Design of an antibody Fv against a Chelativorans DUF982 domain-containing protein

The Fv covered a largely hydrophobic strand-and-loop segment of this Chelativorans DUF982 protein and a neighbouring helix bearing acidic side chains. All structures and outcomes here were computed, with no input from binding measurements.

Target: MENSSFEVPVTIFVGLGFPTSVSSVAEGYALLAEWPYSRRDRAHSIALKACRAALDGMIDAETARGTFVAFARKTGILIPEPVIAARQTKVLGRQVSA

Starting Fv: VH: QVQLLESGAELARPGASVKLSCKASGYSFTFSWFQWVRQRPGQGLEWIGAIDLKNGIARYSQKFKGKATLTADTSSSTASMQLSSLASEDSAVYYCARISPYGEYWGQGTSVTVSS VL: DIQMTQSPSSLSASLGGKVTITCKANQDSGKKLAWYQHKPGKGPRLLIYYTSIRQSGISSRFSGSGSGRDYSFSISNLEPEDAATYYCLQNYNGVDTFGGGTKLEIK

This is the structural model for those sequences.
Amino acid sequence: MENSSFEVPVTIFVGLGFPTSVSSVAEGYALLAEWPYSRRDRAHSIALKACRAALDGMIDAETARGTFVAFARKTGILIPEPVIAARQTKVLGRQVSA
Amino acid sequence: QVQLLESGAELARPGASVKLSCKASGYSFTFSWFQWVRQRPGQGLEWIGAIDLKNGIARYSQKFKGKATLTADTSSSTASMQLSSLASEDSAVYYCARISPYGEYWGQGTSVTVSS
Amino acid sequence: DIQMTQSPSSLSASLGGKVTITCKANQDSGKKLAWYQHKPGKGPRLLIYYTSIRQSGISSRFSGSGSGRDYSFSISNLEPEDAATYYCLQNYNGVDTFGGGTKLEIK
Repeated sequence: MENSSFEVPVTIFVGLGFPTSVSSVAEGYALLAEWPYSRRDRAHSIALKACRAALDGMIDAETARGTFVAFARKTGILIPEPVIAARQTKVLGRQVSA
Repeated sequence: QVQLLESGAELARPGASVKLSCKASGYSFTFSWFQWVRQRPGQGLEWIGAIDLKNGIARYSQKFKGKATLTADTSSSTASMQLSSLASEDSAVYYCARISPYGEYWGQGTSVTVSS
Repeated sequence: DIQMTQSPSSLSASLGGKVTITCKANQDSGKKLAWYQHKPGKGPRLLIYYTSIRQSGISSRFSGSGSGRDYSFSISNLEPEDAATYYCLQNYNGVDTFGGGTKLEIK
């Protein structure tokens, strides 16, 4: 199994507002694998498959992280990452995007 | 299958302390907080606090700061709550729950009776 | 901590009917609100979380809605097993607060 740590953990809500970190593909996969069948949708399927593929060494951990973040955002459990977003915006947003 | 094993009923004198425990067993969930709630006779539910099993960080309602102390032992999957300086107002049924991103698992409640 | 007003405090309704319960808070919790059922001698049971998402295994007869400071919970097609006390729970800044509860009797 590949080392599956994320460069930056994904922070999610547990329950109504208790934060926790998902720090690796293995942790993300475990959460997705235990997700209730009645709540599984396309975002869940994409993330589960991507996390599985990353555990098998077929894609990198950061690609799987992106699909997990999309799943977490769509389900409403994502806590935003202002530090990383600010750095990416600065690089992409030089005058052209303002 | 997750099960919560709660400590037994407590009878205490005013001014004493008691420690309640709540142990999770069964298939492990990766992400957990434990929360504590009480119901005094004839009253509604009161939220006491919650603790992250992974790192021991606790949050409390303002009413229970100084009354309740939450701890966690990750190796035994056990959350504990110590209630100090017990008064008759602390007589209640106390519930623990394990919280995950997709569900909650509740205990059946532990009775605490404070009498002179 | 949030101050919560849950209405009504008690309610009587007929089998097959529909009831609606409201919770109002003095702070916007960002939809971090849940609804619980509680019967004597048993632990609380999560029905709805994050305003409108049913917990796994919960009947579609239970529903929730709302935003900001105002939230509603409904039970349709009432059954005898619905007799219980219902509570809202809101999270604000990492601390939860229960509403005062609504006792539902089925006549």

Binder residues are marked HC (heavy chain) or LC (light chain) and numbered sequentially along each chain; unmarked residues belong to the target. Initially, HC W33 and HC I99 lay against V14 and F18, the LC surrounded L16, HC K54 paired with E27, and HC Y102 met E34, W35 and P36. Each variant was built on and compared with the incumbent, the best design so far.

Variant 1. As a result of LC L33V, predicted affinity was neither gained nor lost, and the incumbent stayed. Both side chains only grazed L16, so shortening this CDR-L1 residue probably removed little from the interface.

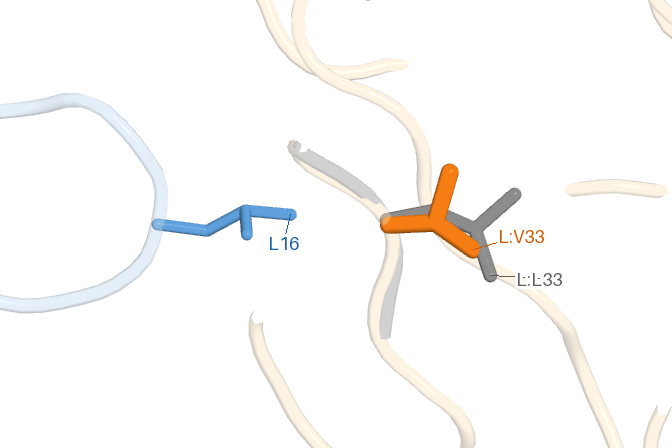
LC L33V near L16, with the old side chain gray, the new one orange and the target blue. Dashes in these pictures mark polar contacts in a single prediction; the text counts only contacts that most of the models share.

Variant 2. Our model suggested that HC Y27F/LC S56F did not appreciably affect recognition, and neither mutation was kept. LC F56 in CDR-L2 settled against R39, while HC F27 gave up a faint contact with E34. HC P101 reached W35, but HC Y102 lost its hydrogen bond to E34; these changes may have offset each other.

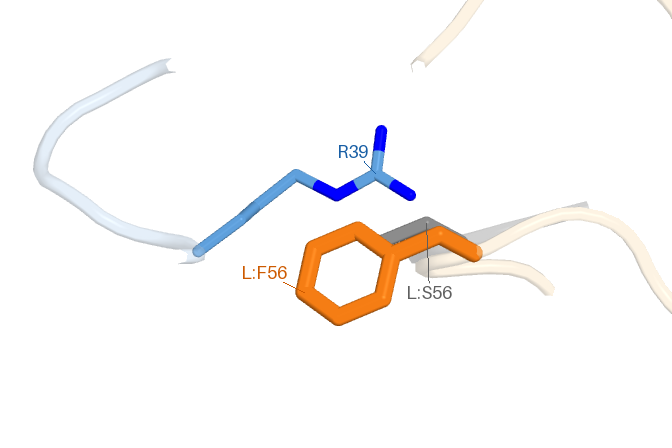
LC S56F beside R39.

Variant 3. Our calculations indicated that HC F31N/A50L/Y102R with LC A34S strongly disfavored complex formation, and the set was dropped. No reliable pose emerged, so the new contacts were unknown. The original residues had touched L31 and its neighbours, F18, W35 and L16, respectively. Disturbing so much nonpolar contact at once was a plausible cause.

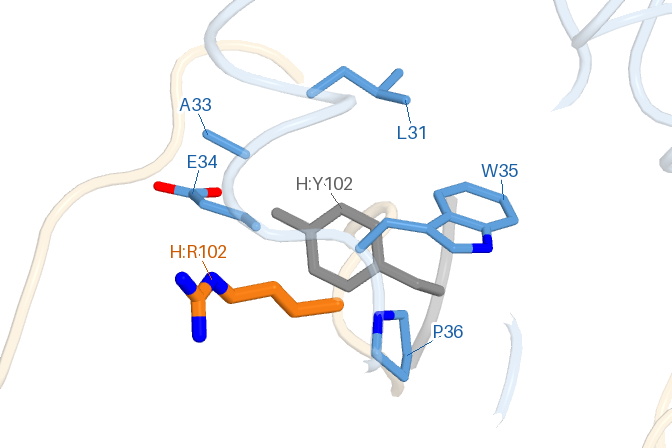
HC Y102R laid onto the earlier pose, near E34, W35 and P36.

Variant 4. With HC S100T/LC L33F, modelled association improved, giving a new incumbent. Before and after, HC position 100 in CDR-H3 only brushed V14 and G15, and LC position 33 only brushed L16. HC W33 gained contact with P19, while HC P101 left L31 and LC L89 loosened from L16. The contacts did not clearly explain the gain.

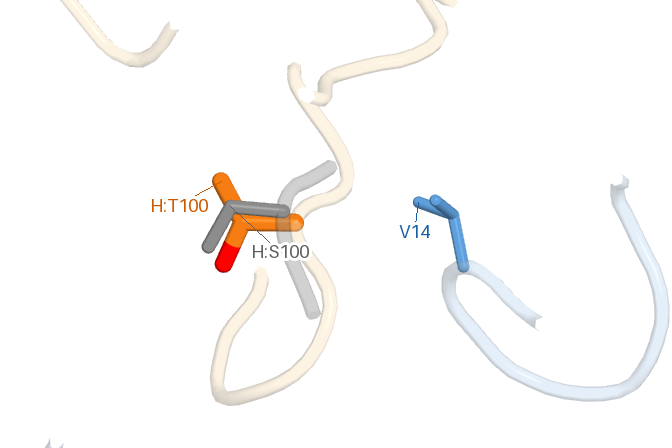
HC S100T near V14.

Variant 5. As a result of HC I99L, predicted affinity rose, and the mutation was carried forward. This CDR-H3 residue kept F18 and exchanged V14 for G15, while HC R59 also reached F18. Leucine branches farther from the backbone than isoleucine, which may have fitted it better against the small glycine.

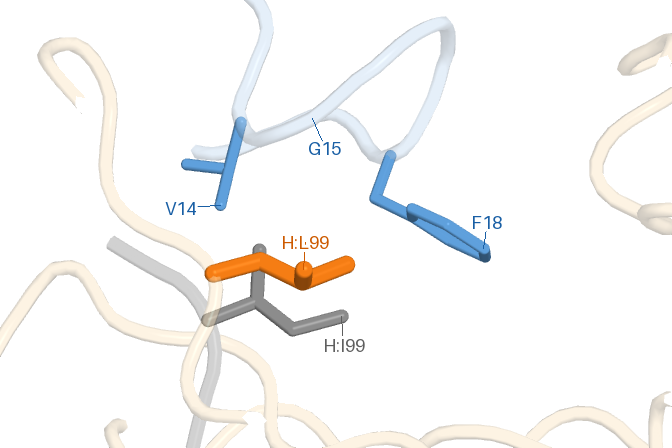
HC I99L among V14, G15 and F18.

Variant 6. Our model suggested that HC F29L left recognition about the same, so the incumbent stood. The CDR-H1 phenylalanine had rested against L31 and E34, whereas leucine made no lasting target contact. That packing appeared dispensable.

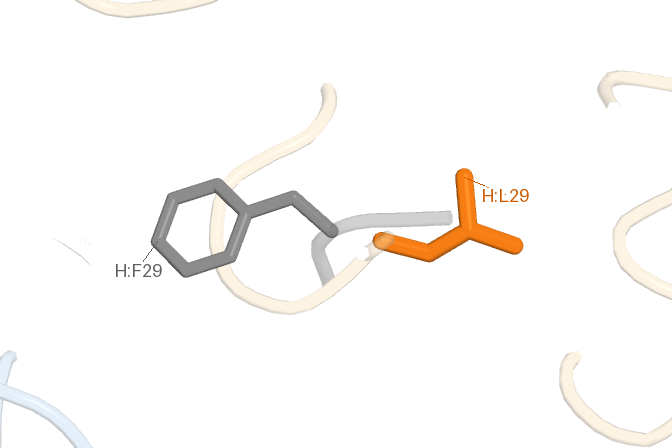
HC F29L, with no target residue close enough to draw.

Variant 7. Our calculations indicated that HC S28Y/A50W/K54T with LC Y50I strongly disfavored complex formation, and all were discarded. HC T54 lost the lysine's salt bridge to E27 and hydrogen bond to the S21 backbone. LC I50 touched F13 but, lacking a hydroxyl, could not bond to the G15 and L16 backbone. HC Y28 made no stable contact. HC W50 still met F18, but its bulk may have displaced HC W47 and HC R59 from that ring. No single cause was isolated.

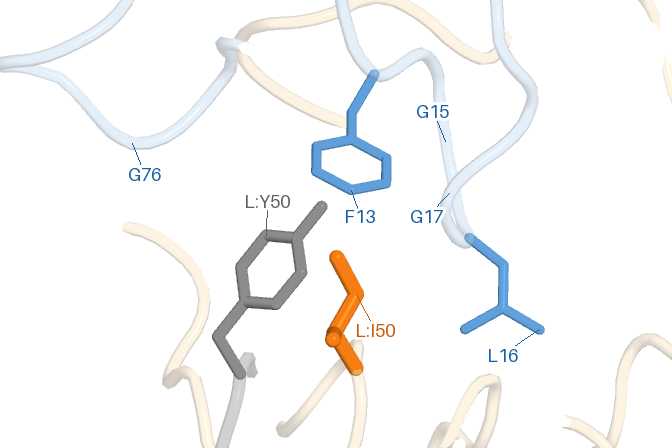
LC Y50I near F13, G15, L16 and G17.

Variant 8. With HC F29Y and LC Y49L/L89W/G94F, modelled association seemed to hold, and the incumbent remained. LC L49 and LC W89 closed on L16 and LC F94 reached P19, while HC Y29 left the helix. The backbone hydrogen bond from LC Y50 to L16 gave way to one with G17. The added hydrophobic contact brought no net benefit.

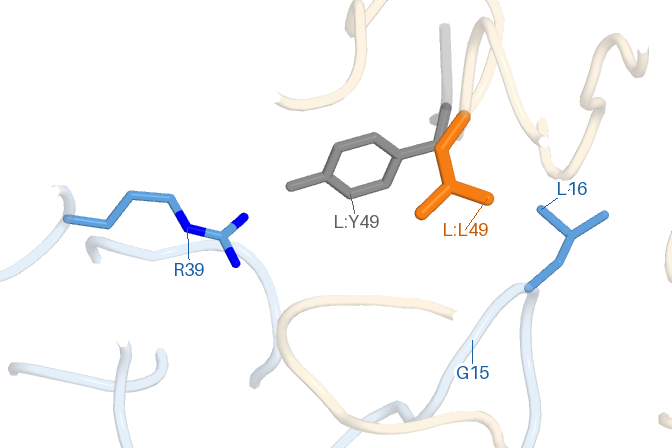
LC Y49L near G15, L16 and R39.

Variant 9. As a result of HC F29Y/L99V/P101K with LC F33H, much predicted affinity was lost, and the set was rejected. The shorter HC V99 touched V14 but no longer G15 or F18. HC K101 met W35 and I77 but lost proline's contacts with V14 and L31, bringing a charge into a nonpolar patch. HC Y29 and LC H33 were marginal at the interface, so CDR-H3 seemed the likelier source.

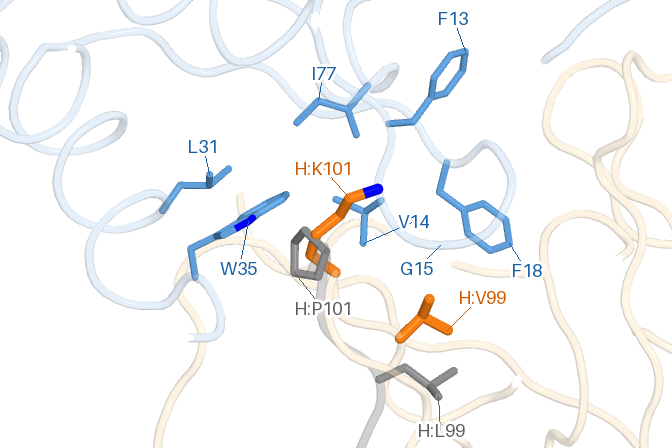
HC P101K/L99V among V14, F18, L31, W35 and I77.

Variant 10. Our model suggested that HC Y102E hindered recognition, and tyrosine was retained. Glutamate at this CDR-H3 position still touched W35 and P36, and formed a salt bridge with R39 in place of a backbone hydrogen bond. The ion pair apparently did not repay the loss of the aromatic ring or the cost of an acid near E34.

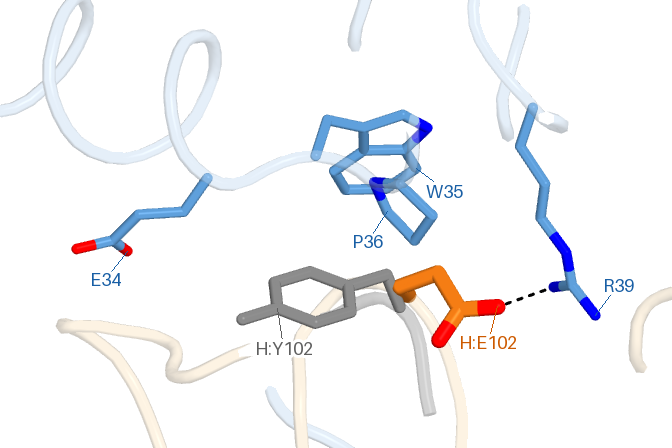
HC Y102E beside E34, W35, P36 and R39.

Variant 11. Our calculations indicated that LC S29G/F33L/Q55E/G94L favored complex formation, and this became the incumbent. LC L94 in CDR-L3 lay against F18 and P19, where glycine had offered almost no contact. LC G29 and LC E55 made no lasting contact, and the restored LC L33 only skimmed L16. LC Y50 switched its backbone hydrogen bonding from G15 and L16 to G17. Covering F18 and P19 was a plausible contributor, though not tested alone.

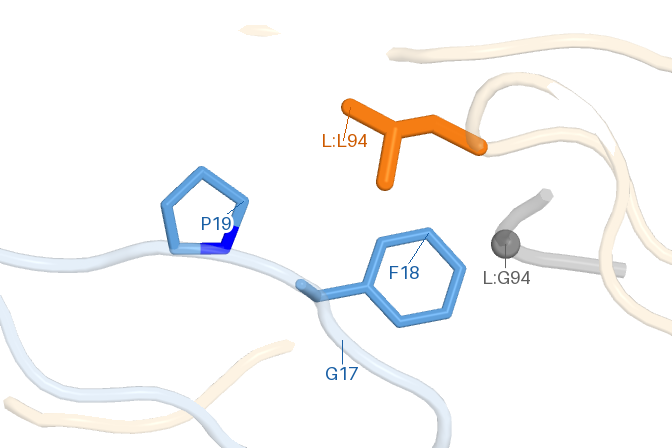
LC G94L beside G17, F18 and P19.

Variant 12. With LC I53R/D96N, modelled association was essentially unchanged, and neither was adopted. LC R53 traded a glancing contact with P82 for a hydrogen bond to the G76 backbone. LC N96 met F18 as aspartate had, suggesting that this contact did not need a charge.

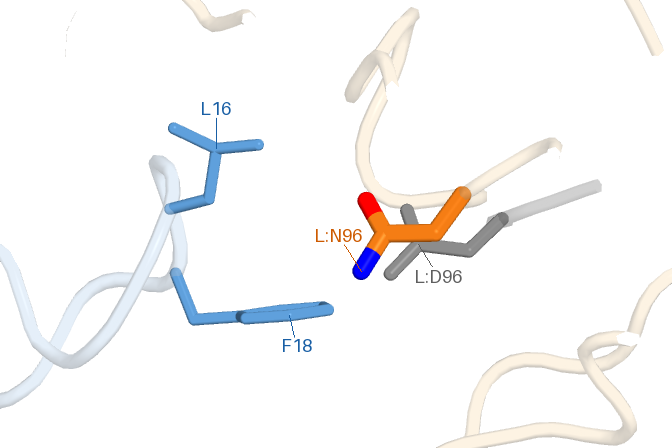
LC D96N near L16 and F18.

Variant 13. As a result of LC Y92L, predicted affinity hardly moved, leaving the incumbent in place. Neither side chain at this CDR-L3 position engaged the target consistently. Nearby, LC D96 lost contact with F18, while HC P101 gained I12.

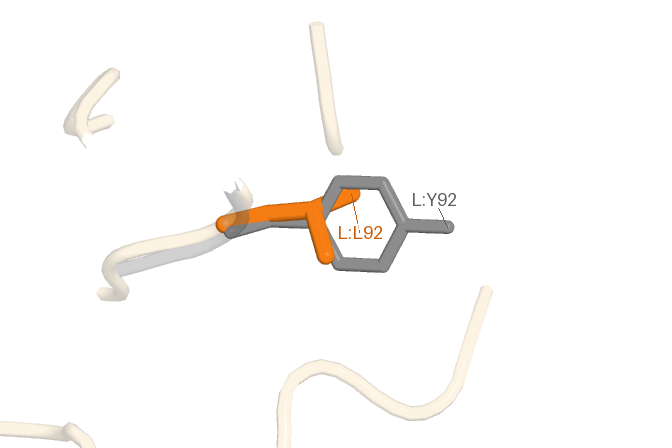
LC Y92L, with no target residue near enough to show.

Variant 14. Our model suggested that HC S28N/L99Y greatly hindered recognition, and the pair was dropped. HC N28, like serine, only grazed E34. HC Y99 kept V14 but lost G15 and F18, and the pose shifted, separating HC W33 from V14 and HC P101 from I77. Tyrosine was probably too large for the space leucine had filled.

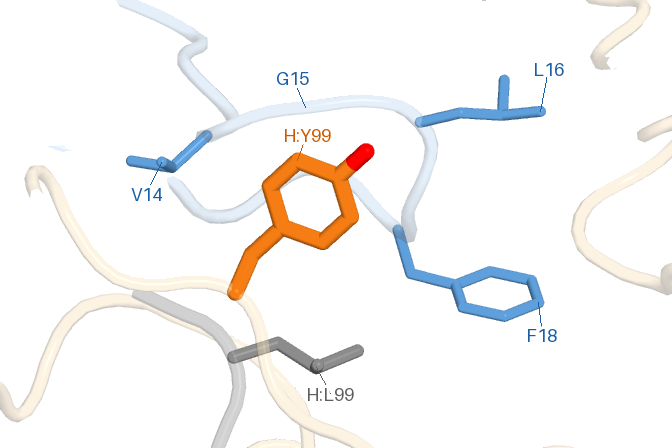
HC L99Y among V14, G15, L16 and F18.

Variant 15. Our calculations indicated that HC T30I was neutral toward complex formation, so it was not kept. Isoleucine brought this CDR-H1 position against E27, and HC K54 gained a hydrogen bond to S23. A nonpolar group beside an acidic residue may have had little to offer.

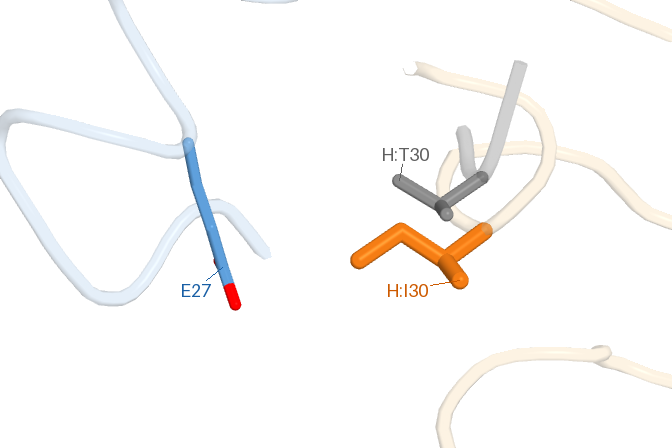
HC T30I beside E27.

Variant 16. With HC L99F/Y102R and LC A34Y/L94F, modelled association deteriorated sharply, and the incumbent stayed. In a shifted pose, HC F99 moved from V14 and F18 toward L16, which LC Y34 still touched, and LC F94 exchanged F18 for F13. HC R102 bonded to the A33 and E34 backbone but left W35 and P36 and approached the like-charged R40. Crowding and repulsion could both have contributed.

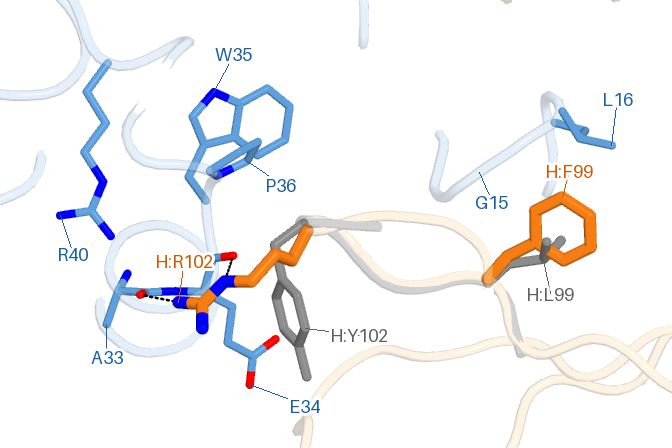
HC Y102R/L99F near G15, L16, E34, W35 and R40.

Variant 17. As a result of HC Y102D, predicted affinity fell, and the mutation was rejected. Aspartate preserved the W35 and P36 contacts and the backbone hydrogen bond to R39, but lost both packing and hydrogen bonding with E34. As with glutamate, an acid seemed a poor substitute for the ring.

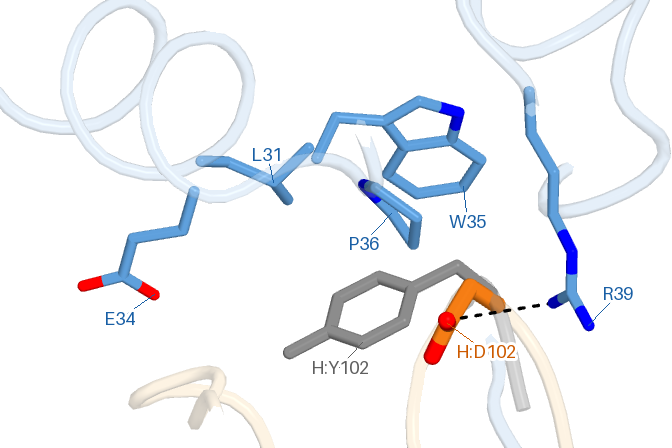
HC Y102D near E34, W35, P36 and R39.

The best design was variant 11, carrying HC I99L/S100T and LC S29G/Q55E/G94L. It was predicted to bind far better than the starting Fv, with a confidently modelled interface.

Final Fv: VH: QVQLLESGAELARPGASVKLSCKASGYSFTFSWFQWVRQRPGQGLEWIGAIDLKNGIARYSQKFKGKATLTADTSSSTASMQLSSLASEDSAVYYCARLTPYGEYWGQGTSVTVSS VL: DIQMTQSPSSLSASLGGKVTITCKANQDGGKKLAWYQHKPGKGPRLLIYYTSIRESGISSRFSGSGSGRDYSFSISNLEPEDAATYYCLQNYNLVDTFGGGTKLEIK

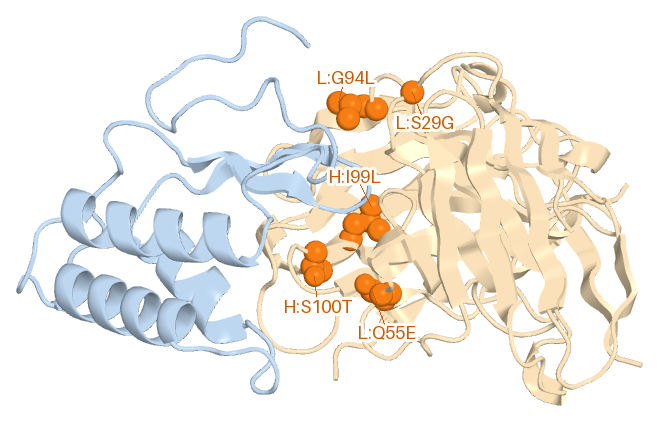
The final complex, with the target pale blue, the binder pale orange and side chains differing from the start as orange spheres.

The predictions favored close-fitting hydrophobic cover from V14 to P19. Leucine suited HC position 99, supported by HC W33 and LC L94 around F18 and P19. On the helix side, the favored design kept aromatic HC F31 against L31, nonpolar HC P101 against V14 and W35, and cationic HC K54 opposite E27. Tyrosine was preferred at HC position 102, spanning E34 to P36, and LC Y50 covered L16 while bonding to target backbone.

The predictions argued against acids at HC position 102. They also disfavored, though only in combined variants, arginine there, valine or aromatics at HC position 99, lysine at HC position 101, and loss of HC F31, HC K54 or LC Y50. Extra contacts at the rim, such as those from HC I30 or LC F56, brought no computed advantage.